Client: The target is a DUF4358 domain-containing protein from Lachnospiraceae: MKKNRIKRVALLCCTLFLLGGCGNTSQPASSGKARDLKTMEKEMLEADKTLPEMEVVRGSDKDAEDNFTVLSDFDYDRVEDYFYAYSKTGTAEEIAVIRLKDKDDVAPMMDAIHAHLEDRKGTMEEYSPEQVDRVDKAVVTYEGNDVAMIVSEKNGLVQEKFKLGKEK

The starting design is a 65-residue minibinder: LEELARELLERQARVLAIFMRPIAEEARRGSREQVEALAFQDYRHFVELVQRDLRRLRRAAEEEQ

Predicted complex (target, then binder):
């Protein structure tokens, strides 16, 4: 039996921000505002300790648009920023966050991510069939203008870090 | 149609060139196994891109009819 009366107390989070990192990190307490994607990347990739070494491509990269086409042919003019991390090994782990300029593009972006995952599944079925279950368990979700694709063993922990941007 | 095919082939060539950078970086580490694993992962991503581009070309050809 679980006692589910433990309400997360947003006020305590604000207090922890004051004691937070050395280095004077930005205060992520602003409500409803988008978090920095570099912070999301770090927190999400650190959340699953079973991840292999990952290659990461980003919206800030020189080749960002061409790198994005590896993930999807979704109209890049509608993308404000993104990161896409994938396993450097033969395993199927992938983590991406795509920030759209217009909230109306969130649903179509999620559809494009599902199409990407279908292609990944087909490749894994052929080359690494033991990885198919990992792709099948992928999390595709959104928060505000951000779409997340999470293919990892501890995808719930990764998703938790993604959702932190919404709390305020 | 021919314009779309050219654009897709040009993008495919750019993506292949981009994949070589992380492979070169991994080669500096001296780990043959890791270089081969990364190259094979990039190959799988490239095959998926080509297949997606071919589906796009096929749909465009059907719409011209």
């Amino acid at each position: 039996m679980k006692k589910n009366r433990i309400k997360r107390v947003a006020l305590l989070c604000c207090t922890l921000f004051l004691l937070g990192g050395c280095g004077n990190t930005s205060q992520p307490a602003s409500s409803g505002k988008a978090r920095d994607l570099k912070t999301m990347e770090k927190e999400m990739l650190e959340a699953d300790k079973t991840l292999p070494e990952m290659e990461v491509v980003r919206g800030s990269d020189k080749d960002a648009e061409d790198n994005f086409t590896v993930l999807s042919d979704f109209d890049y003019d509608r993308v404000e920023d993104y990161f896409y991390a994938y396993s450097k090994t033969g395993t199927a782990e992938e983590i991406a966050v795509i920030r759209l300029k217009d909230k109306d593009d969130v649903a179509p972006m999620m559809d494009a991510i599902h199409a990407h995952l279908e292609d990944r599944k087909g490749t894994m079925e052929e080359y690494s069939p033991e990885q198919v279950d990992r792709v099948d368990k992928a999390v595709v979700t959104y928060e505000g203008n951000d779409v997340a694709m999470i293919v990892s063993e501890k995808n719930g922990l990764v998703q938790e870090k993604f959702k932190l941007g919404k709390e305020k | 149609l021919e314009e779309l095919a050219r654009e897709l082939l040009e993008r495919q060539a750019r993506v292949l060139a981009i994949f070589m950078r992380p492979i070169a970086e991994e080669a500096r580490r001296g780990s043959r196994e890791q270089v081969e694993a990364l190259a094979f992962q990039d190959y799988r991503h490239f095959v998926e891109l080509v297949q997606r581009d071919l589906r796009r070309l096929r749909r465009a050809a059907e719409e011209e009819q």

Where do they meet?

Consultant: The binder's first helix lies along the target's Glu55, Asp63, Asp66 and Val70. Its second runs from the target's Lys88 loop, past Tyr86, to Asp73 and a helix bearing Asp119, Arg120, Thr123 and Tyr127. Every structure and outcome here is computed, and none comes from an assay.

Client: Each mutant is built on and compared with the incumbent, the best design so far. What does R14N do to the binder's first helix?

Consultant: Predicted affinity falls sharply. Arg14 lies against the target's Asp66 and forms a salt bridge with it. The shorter, neutral asparagine cannot supply that charge pair, which may be why the mutant has no reliable pose.

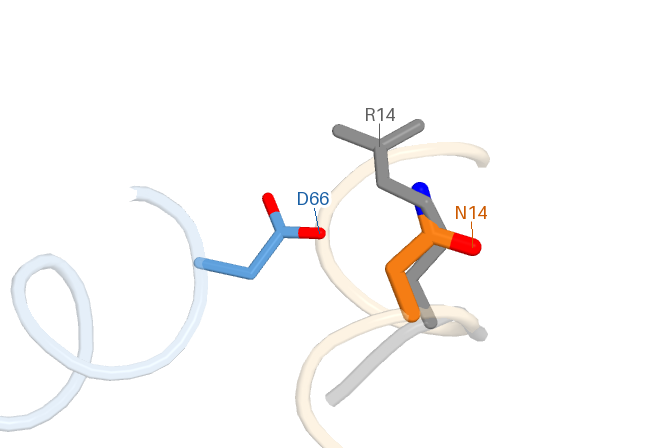
R14N near the target's Asp66, overlaid on the earlier pose, with the old side chain gray, the new one orange and target residues blue. Throughout, dashed lines are the polar contacts of just the one model drawn; the text follows the consensus of the predictions, so the two can differ.

Client: And P22R, farther along that helix?

Consultant: It ranks far better and becomes the incumbent. Pro22 only rests on the target's Glu55, whereas arginine adds a salt bridge to it and a hydrogen bond to the target's Tyr86. Removing a proline may also steady the helix.

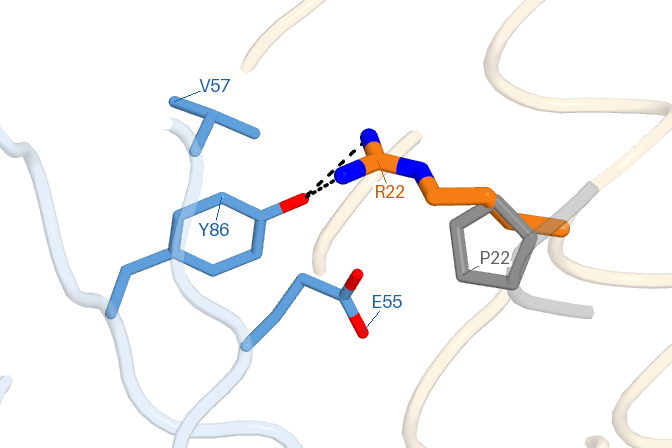
P22R with the target's Glu55, Val57 and Tyr86.

Client: What about V15I with E48D, one in each helix?

Consultant: The pair is far inferior by the score. Ile15 extends valine's contact with the target's Asp66 to Val70. Asp48 keeps glutamate's bonds to the target's Arg120 and Thr123 but packs only against Asp119, and the binder's His45 loses its hydrogen bond to Arg120. Neither substitution can be blamed individually.

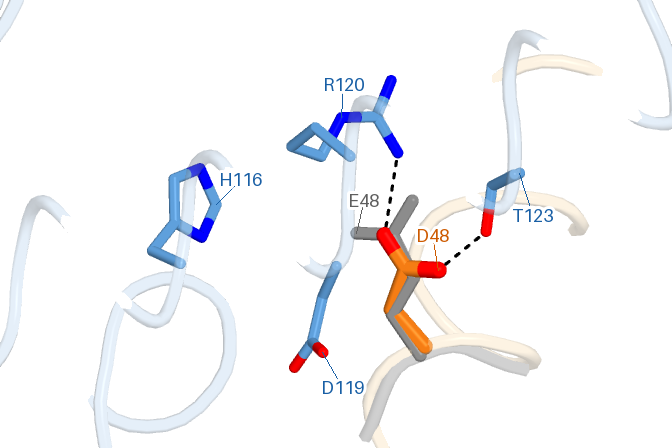
E48D with the target's His116, Asp119, Arg120 and Thr123.

Client: And E48W alone?

Consultant: Predicted affinity is much lower, and no dependable pose emerges. Tryptophan gives up the salt bridge to the target's Arg120 and is probably too bulky for the space glutamate occupies.

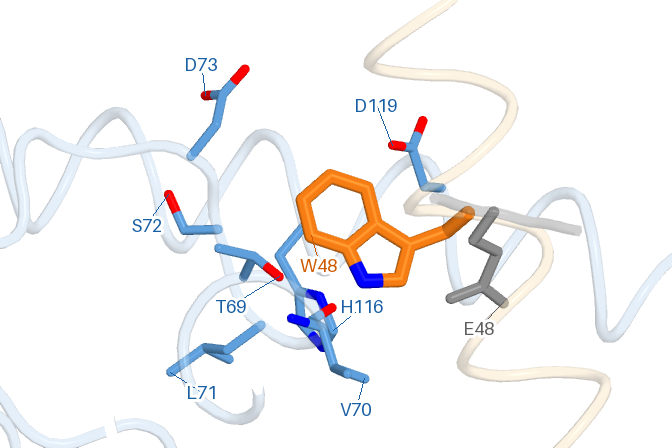
E48W overlaid on the earlier pose, near the target's Val70, His116 and Asp119.

Client: What happens with E63A, near the binder's C-terminus?

Consultant: Predicted affinity is essentially unchanged. Neither glutamate nor alanine holds a lasting contact with the target here, so the incumbent stays.

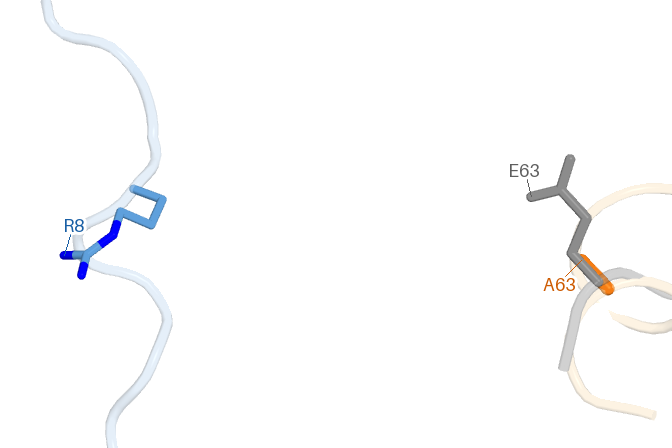
E63A with the target's Arg8.

Client: How about V47R in the second helix?

Consultant: It is predicted to boost binding and is carried forward. Val47 has no stable contact, while arginine reaches the target's Glu126 for a salt bridge and lies against Tyr127. Its length and charge appear to extend the interface along that target helix.

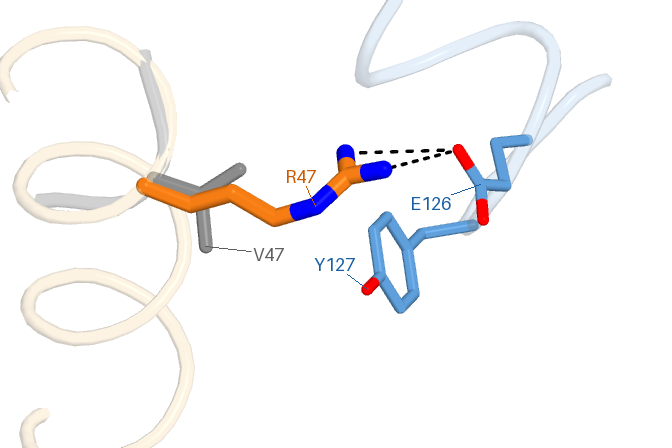
V47R with the target's Glu126 and Tyr127.

Client: Then R47Y at the same position?

Consultant: That ranks worse. Tyrosine only grazes the target's Thr123, giving up Glu126 and Tyr127, and the binder's Arg44 comes away from the target's Gly90 and Tyr127. Size alone seems insufficient here, so Arg47 stays.

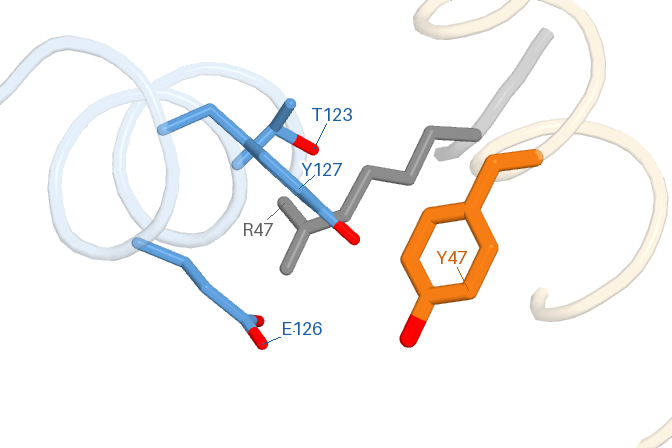
R47Y with the target's Thr123, Glu126 and Tyr127.

Client: What do R44M and Q51E do together?

Consultant: Predicted affinity rises, and both enter the incumbent. Met44 gives up arginine's hydrogen bond to the backbone of the target's Gly90, but still packs against Gly90, Thr123 and Tyr127 and adds Met124. The binder's Arg47 also gains a hydrogen bond to Tyr127. A flexible, nonpolar chain plausibly suits this patch. Position 51 makes no persistent contact either way, but the substitutions come together, so neither gets sole credit.

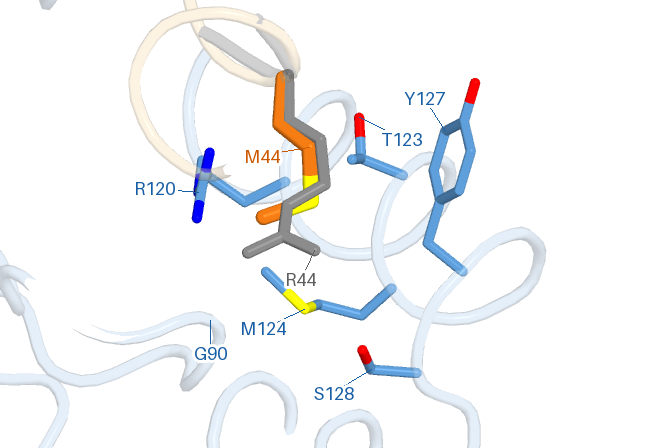
R44M with the target's Gly90, Thr123, Met124 and Tyr127.

Client: And R22Y with L38Q?

Consultant: This mutant ranks far worse and has no trustworthy pose. It removes Arg22's salt bridge to the target's Glu55 and changes Leu38, which lies against the target's Lys88 and shares a backbone hydrogen bond with it. Without a pose, the cause is unclear.

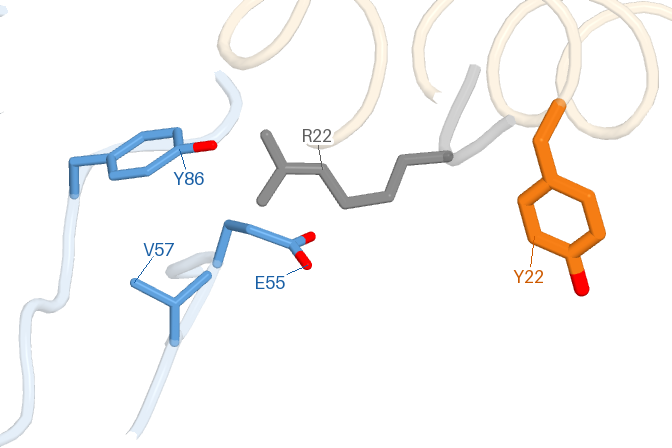
R22Y overlaid on the earlier pose, with the target's Glu55, Val57 and Tyr86.

Client: What about R22Y by itself?

Consultant: It ranks about level, and Arg22 is retained. Tyrosine trades the Glu55 salt bridge and Tyr86 hydrogen bond for packing on the target's Glu55 and Val57 and a hydrogen bond to Asn67. A positive charge therefore looks optional here, and the previous loss points to L38Q or the combination.

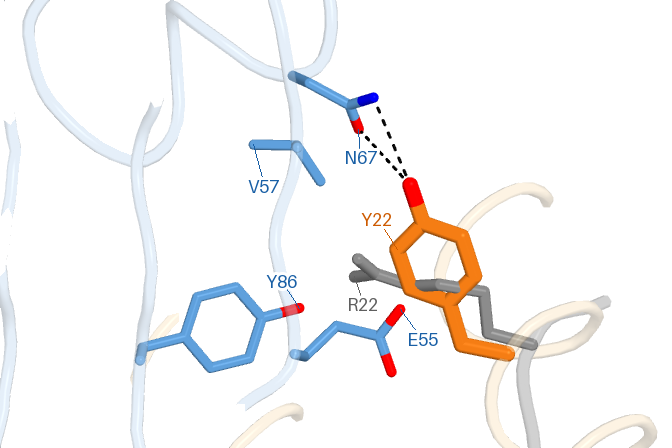
R22Y with the target's Glu55, Val57, Asn67 and Tyr86.

Client: How does D42V fare with E48D?

Consultant: Predicted affinity holds steady, so neither is adopted. Position 42 just brushes the target's Tyr86 with either side chain. Asp48 keeps only the hydrogen bond to the target's Thr123, so the Arg120 salt bridge is evidently dispensable in this setting. That casts suspicion on V15I in the earlier pair, although the incumbent has since changed.

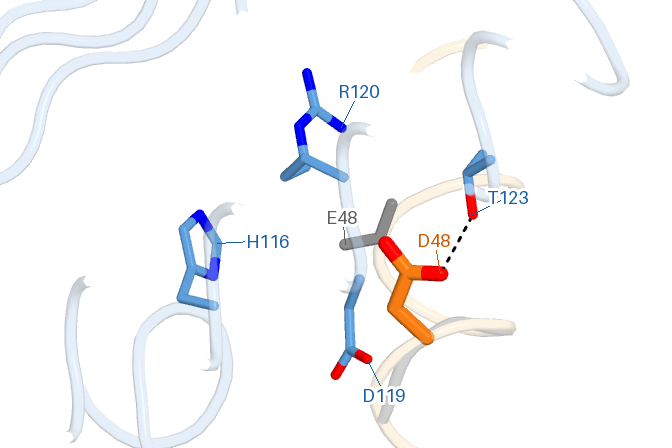
E48D with the target's His116, Asp119, Arg120 and Thr123.

Client: And A37G, early in the second helix?

Consultant: The score hardly moves, and Ala37 stays. Its methyl group rests on the target's Thr89, while glycine only skims the loop from Lys88 to Gly90. That packing appears to contribute little.

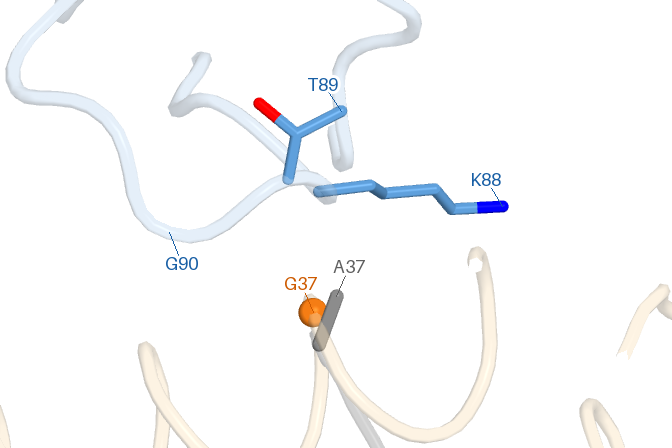
A37G with the target's Lys88, Thr89 and Gly90.

Client: What about Q41F with R52M?

Consultant: Together they are predicted to diminish binding greatly. Gln41 hydrogen-bonds to the target's Arg120 and the backbone of Ser87 and Thr91, whereas phenylalanine merely packs against Tyr86 and Gly90. Met52 stays against the target's Ser72 and Asp73 but lacks arginine's salt bridge to Asp73 and hydrogen bond to the Thr69 backbone. Lost polar bonds are the likely cause, though each position's share is unknown.

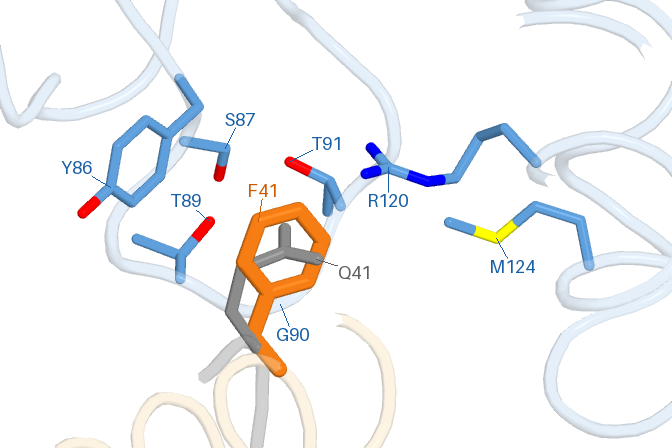
Q41F with the target's Tyr86, Ser87, Gly90, Thr91 and Arg120.

Client: And L38Q with E48L?

Consultant: The mutant is inferior by the score. Gln38 preserves leucine's contacts with the target's Lys88, so glutamine there does not always disrupt the pose. Leu48 touches the target's Asp119 and Arg120 but can form neither the salt bridge nor the hydrogen bond to Thr123. That suggests a cost at position 48, without isolating it.

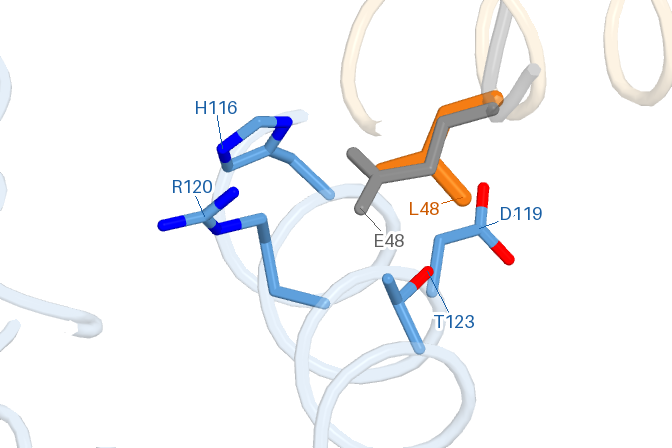
E48L with the target's His116, Asp119, Arg120 and Thr123.

Client: Back in the first helix, what does R21L do?

Consultant: Predicted affinity stays much the same, and Arg21 is kept. Leucine drops the salt bridge to the target's Asp63 and finds nothing in its place. That charge pair seems to matter far less than Arg14's.

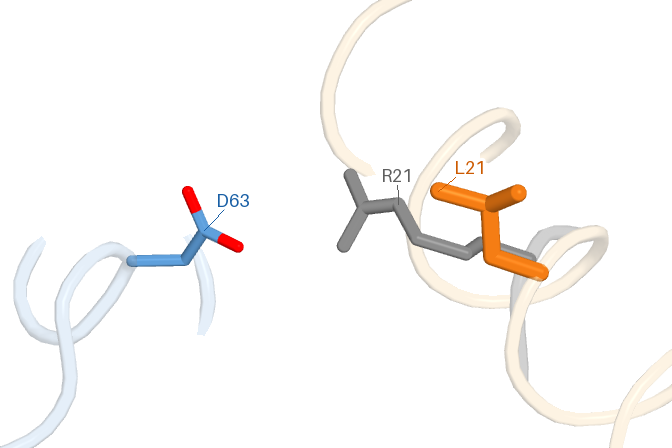
R21L with the target's Asp63.

Client: How about E48Y?

Consultant: Predicted affinity falls steeply. Tyrosine leaves the target's Arg120 and hydrogen-bonds to Glu126 and the Gly122 backbone instead of Thr123. The binder's Leu38 and Gln41 also lose hydrogen bonds to the backbone of the target's Lys88 and Ser87, respectively. The ring may be shifting the helix out of place.

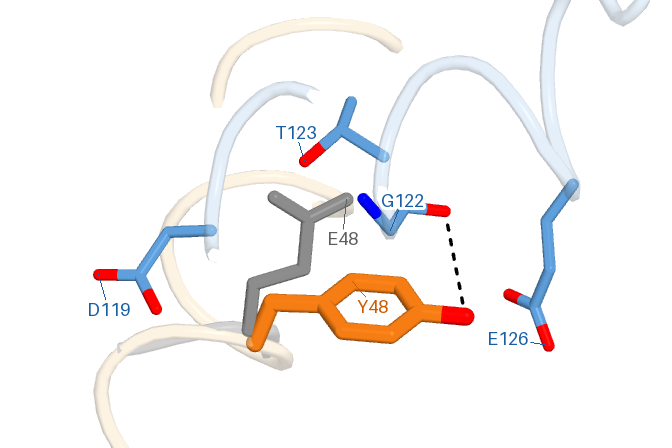
E48Y with the target's Asp119, Gly122, Thr123 and Glu126, the old binder overlaid on the new pose.

Client: And E26A with R56L?

Consultant: It ranks worse. Ala26 sheds an unfavorable approach to the target's Glu53, but also a salt bridge to Lys88. Arg56 only just reaches the target's Asp73, while Leu56 meets Val9 and Ala10, outside the usual site. These contacts do not reveal which substitution is responsible.

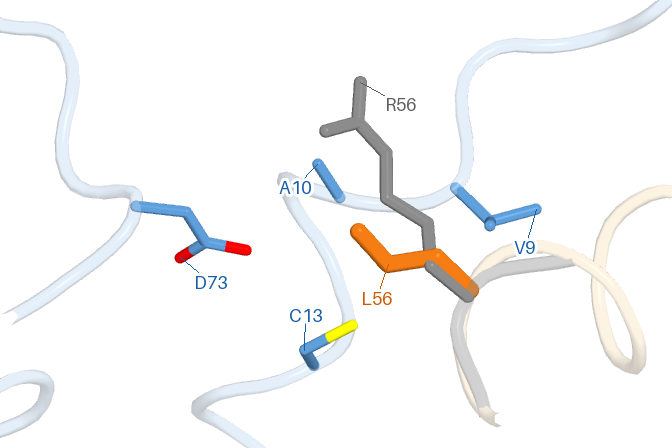
R56L with the target's Val9, Ala10, Cys13 and Asp73, the old binder overlaid on the new pose.

Client: What does A37S do?

Consultant: It ranks about the same, leaving the incumbent in place. Serine rests on the target's Thr89 as alanine does, and its hydroxyl adds no evident bond.

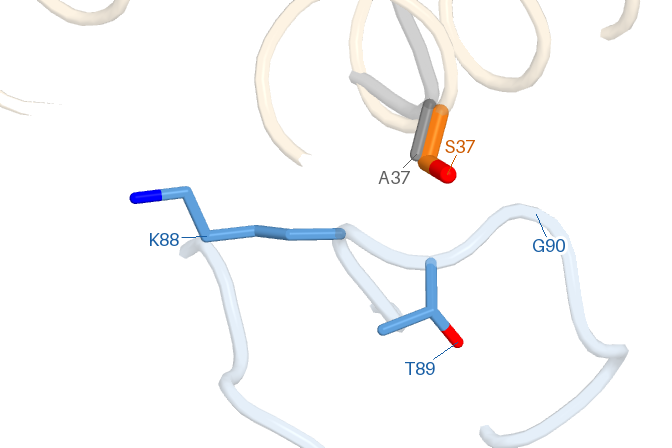
A37S with the target's Lys88, Thr89 and Gly90.

Client: Which design is best overall?

Consultant: The one carrying P22R, R44M, V47R and Q51E. It ranks far better than the start, and its interface is predicted with confidence.

Its sequence is: LEELARELLERQARVLAIFMRRIAEEARRGSREQVEALAFQDYMHFRELVERDLRRLRRAAEEEQ

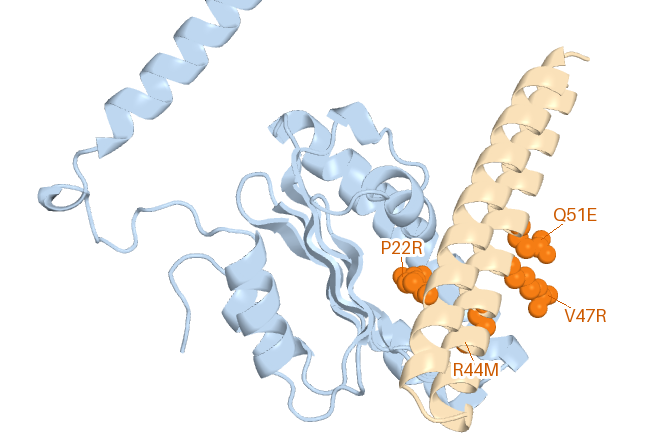
The whole final complex, with the target pale blue, the binder pale orange and side chains that differ from the start as orange spheres.

Client: So what does this target want from a binder?

Consultant: On the binder's first helix, the predictions favor arginine at 14, facing the target's Asp66, and a long side chain with a polar end at 22, either arginine or tyrosine, against Glu55.

On the second helix, they favor arginine at 47 for the target's Glu126 and Tyr127, and a compact acidic residue at 48 that can hydrogen-bond to Thr123. Methionine at 44 against the target's Met124, and the polar bonds of the binder's Gln41 and Arg52, are also favored, though that evidence comes from paired substitutions. The binder's His45 sits centrally, hydrogen-bonded to the target's Tyr84, Glu94 and Arg120, but is never varied. Binder positions 21 and 63 look tolerant, and 37 accepts small residues.

The predictions argue against asparagine at 14, proline at 22, tyrosine at 47, large aromatic rings at 48, and replacing both Gln41 and Arg52 with nonpolar side chains.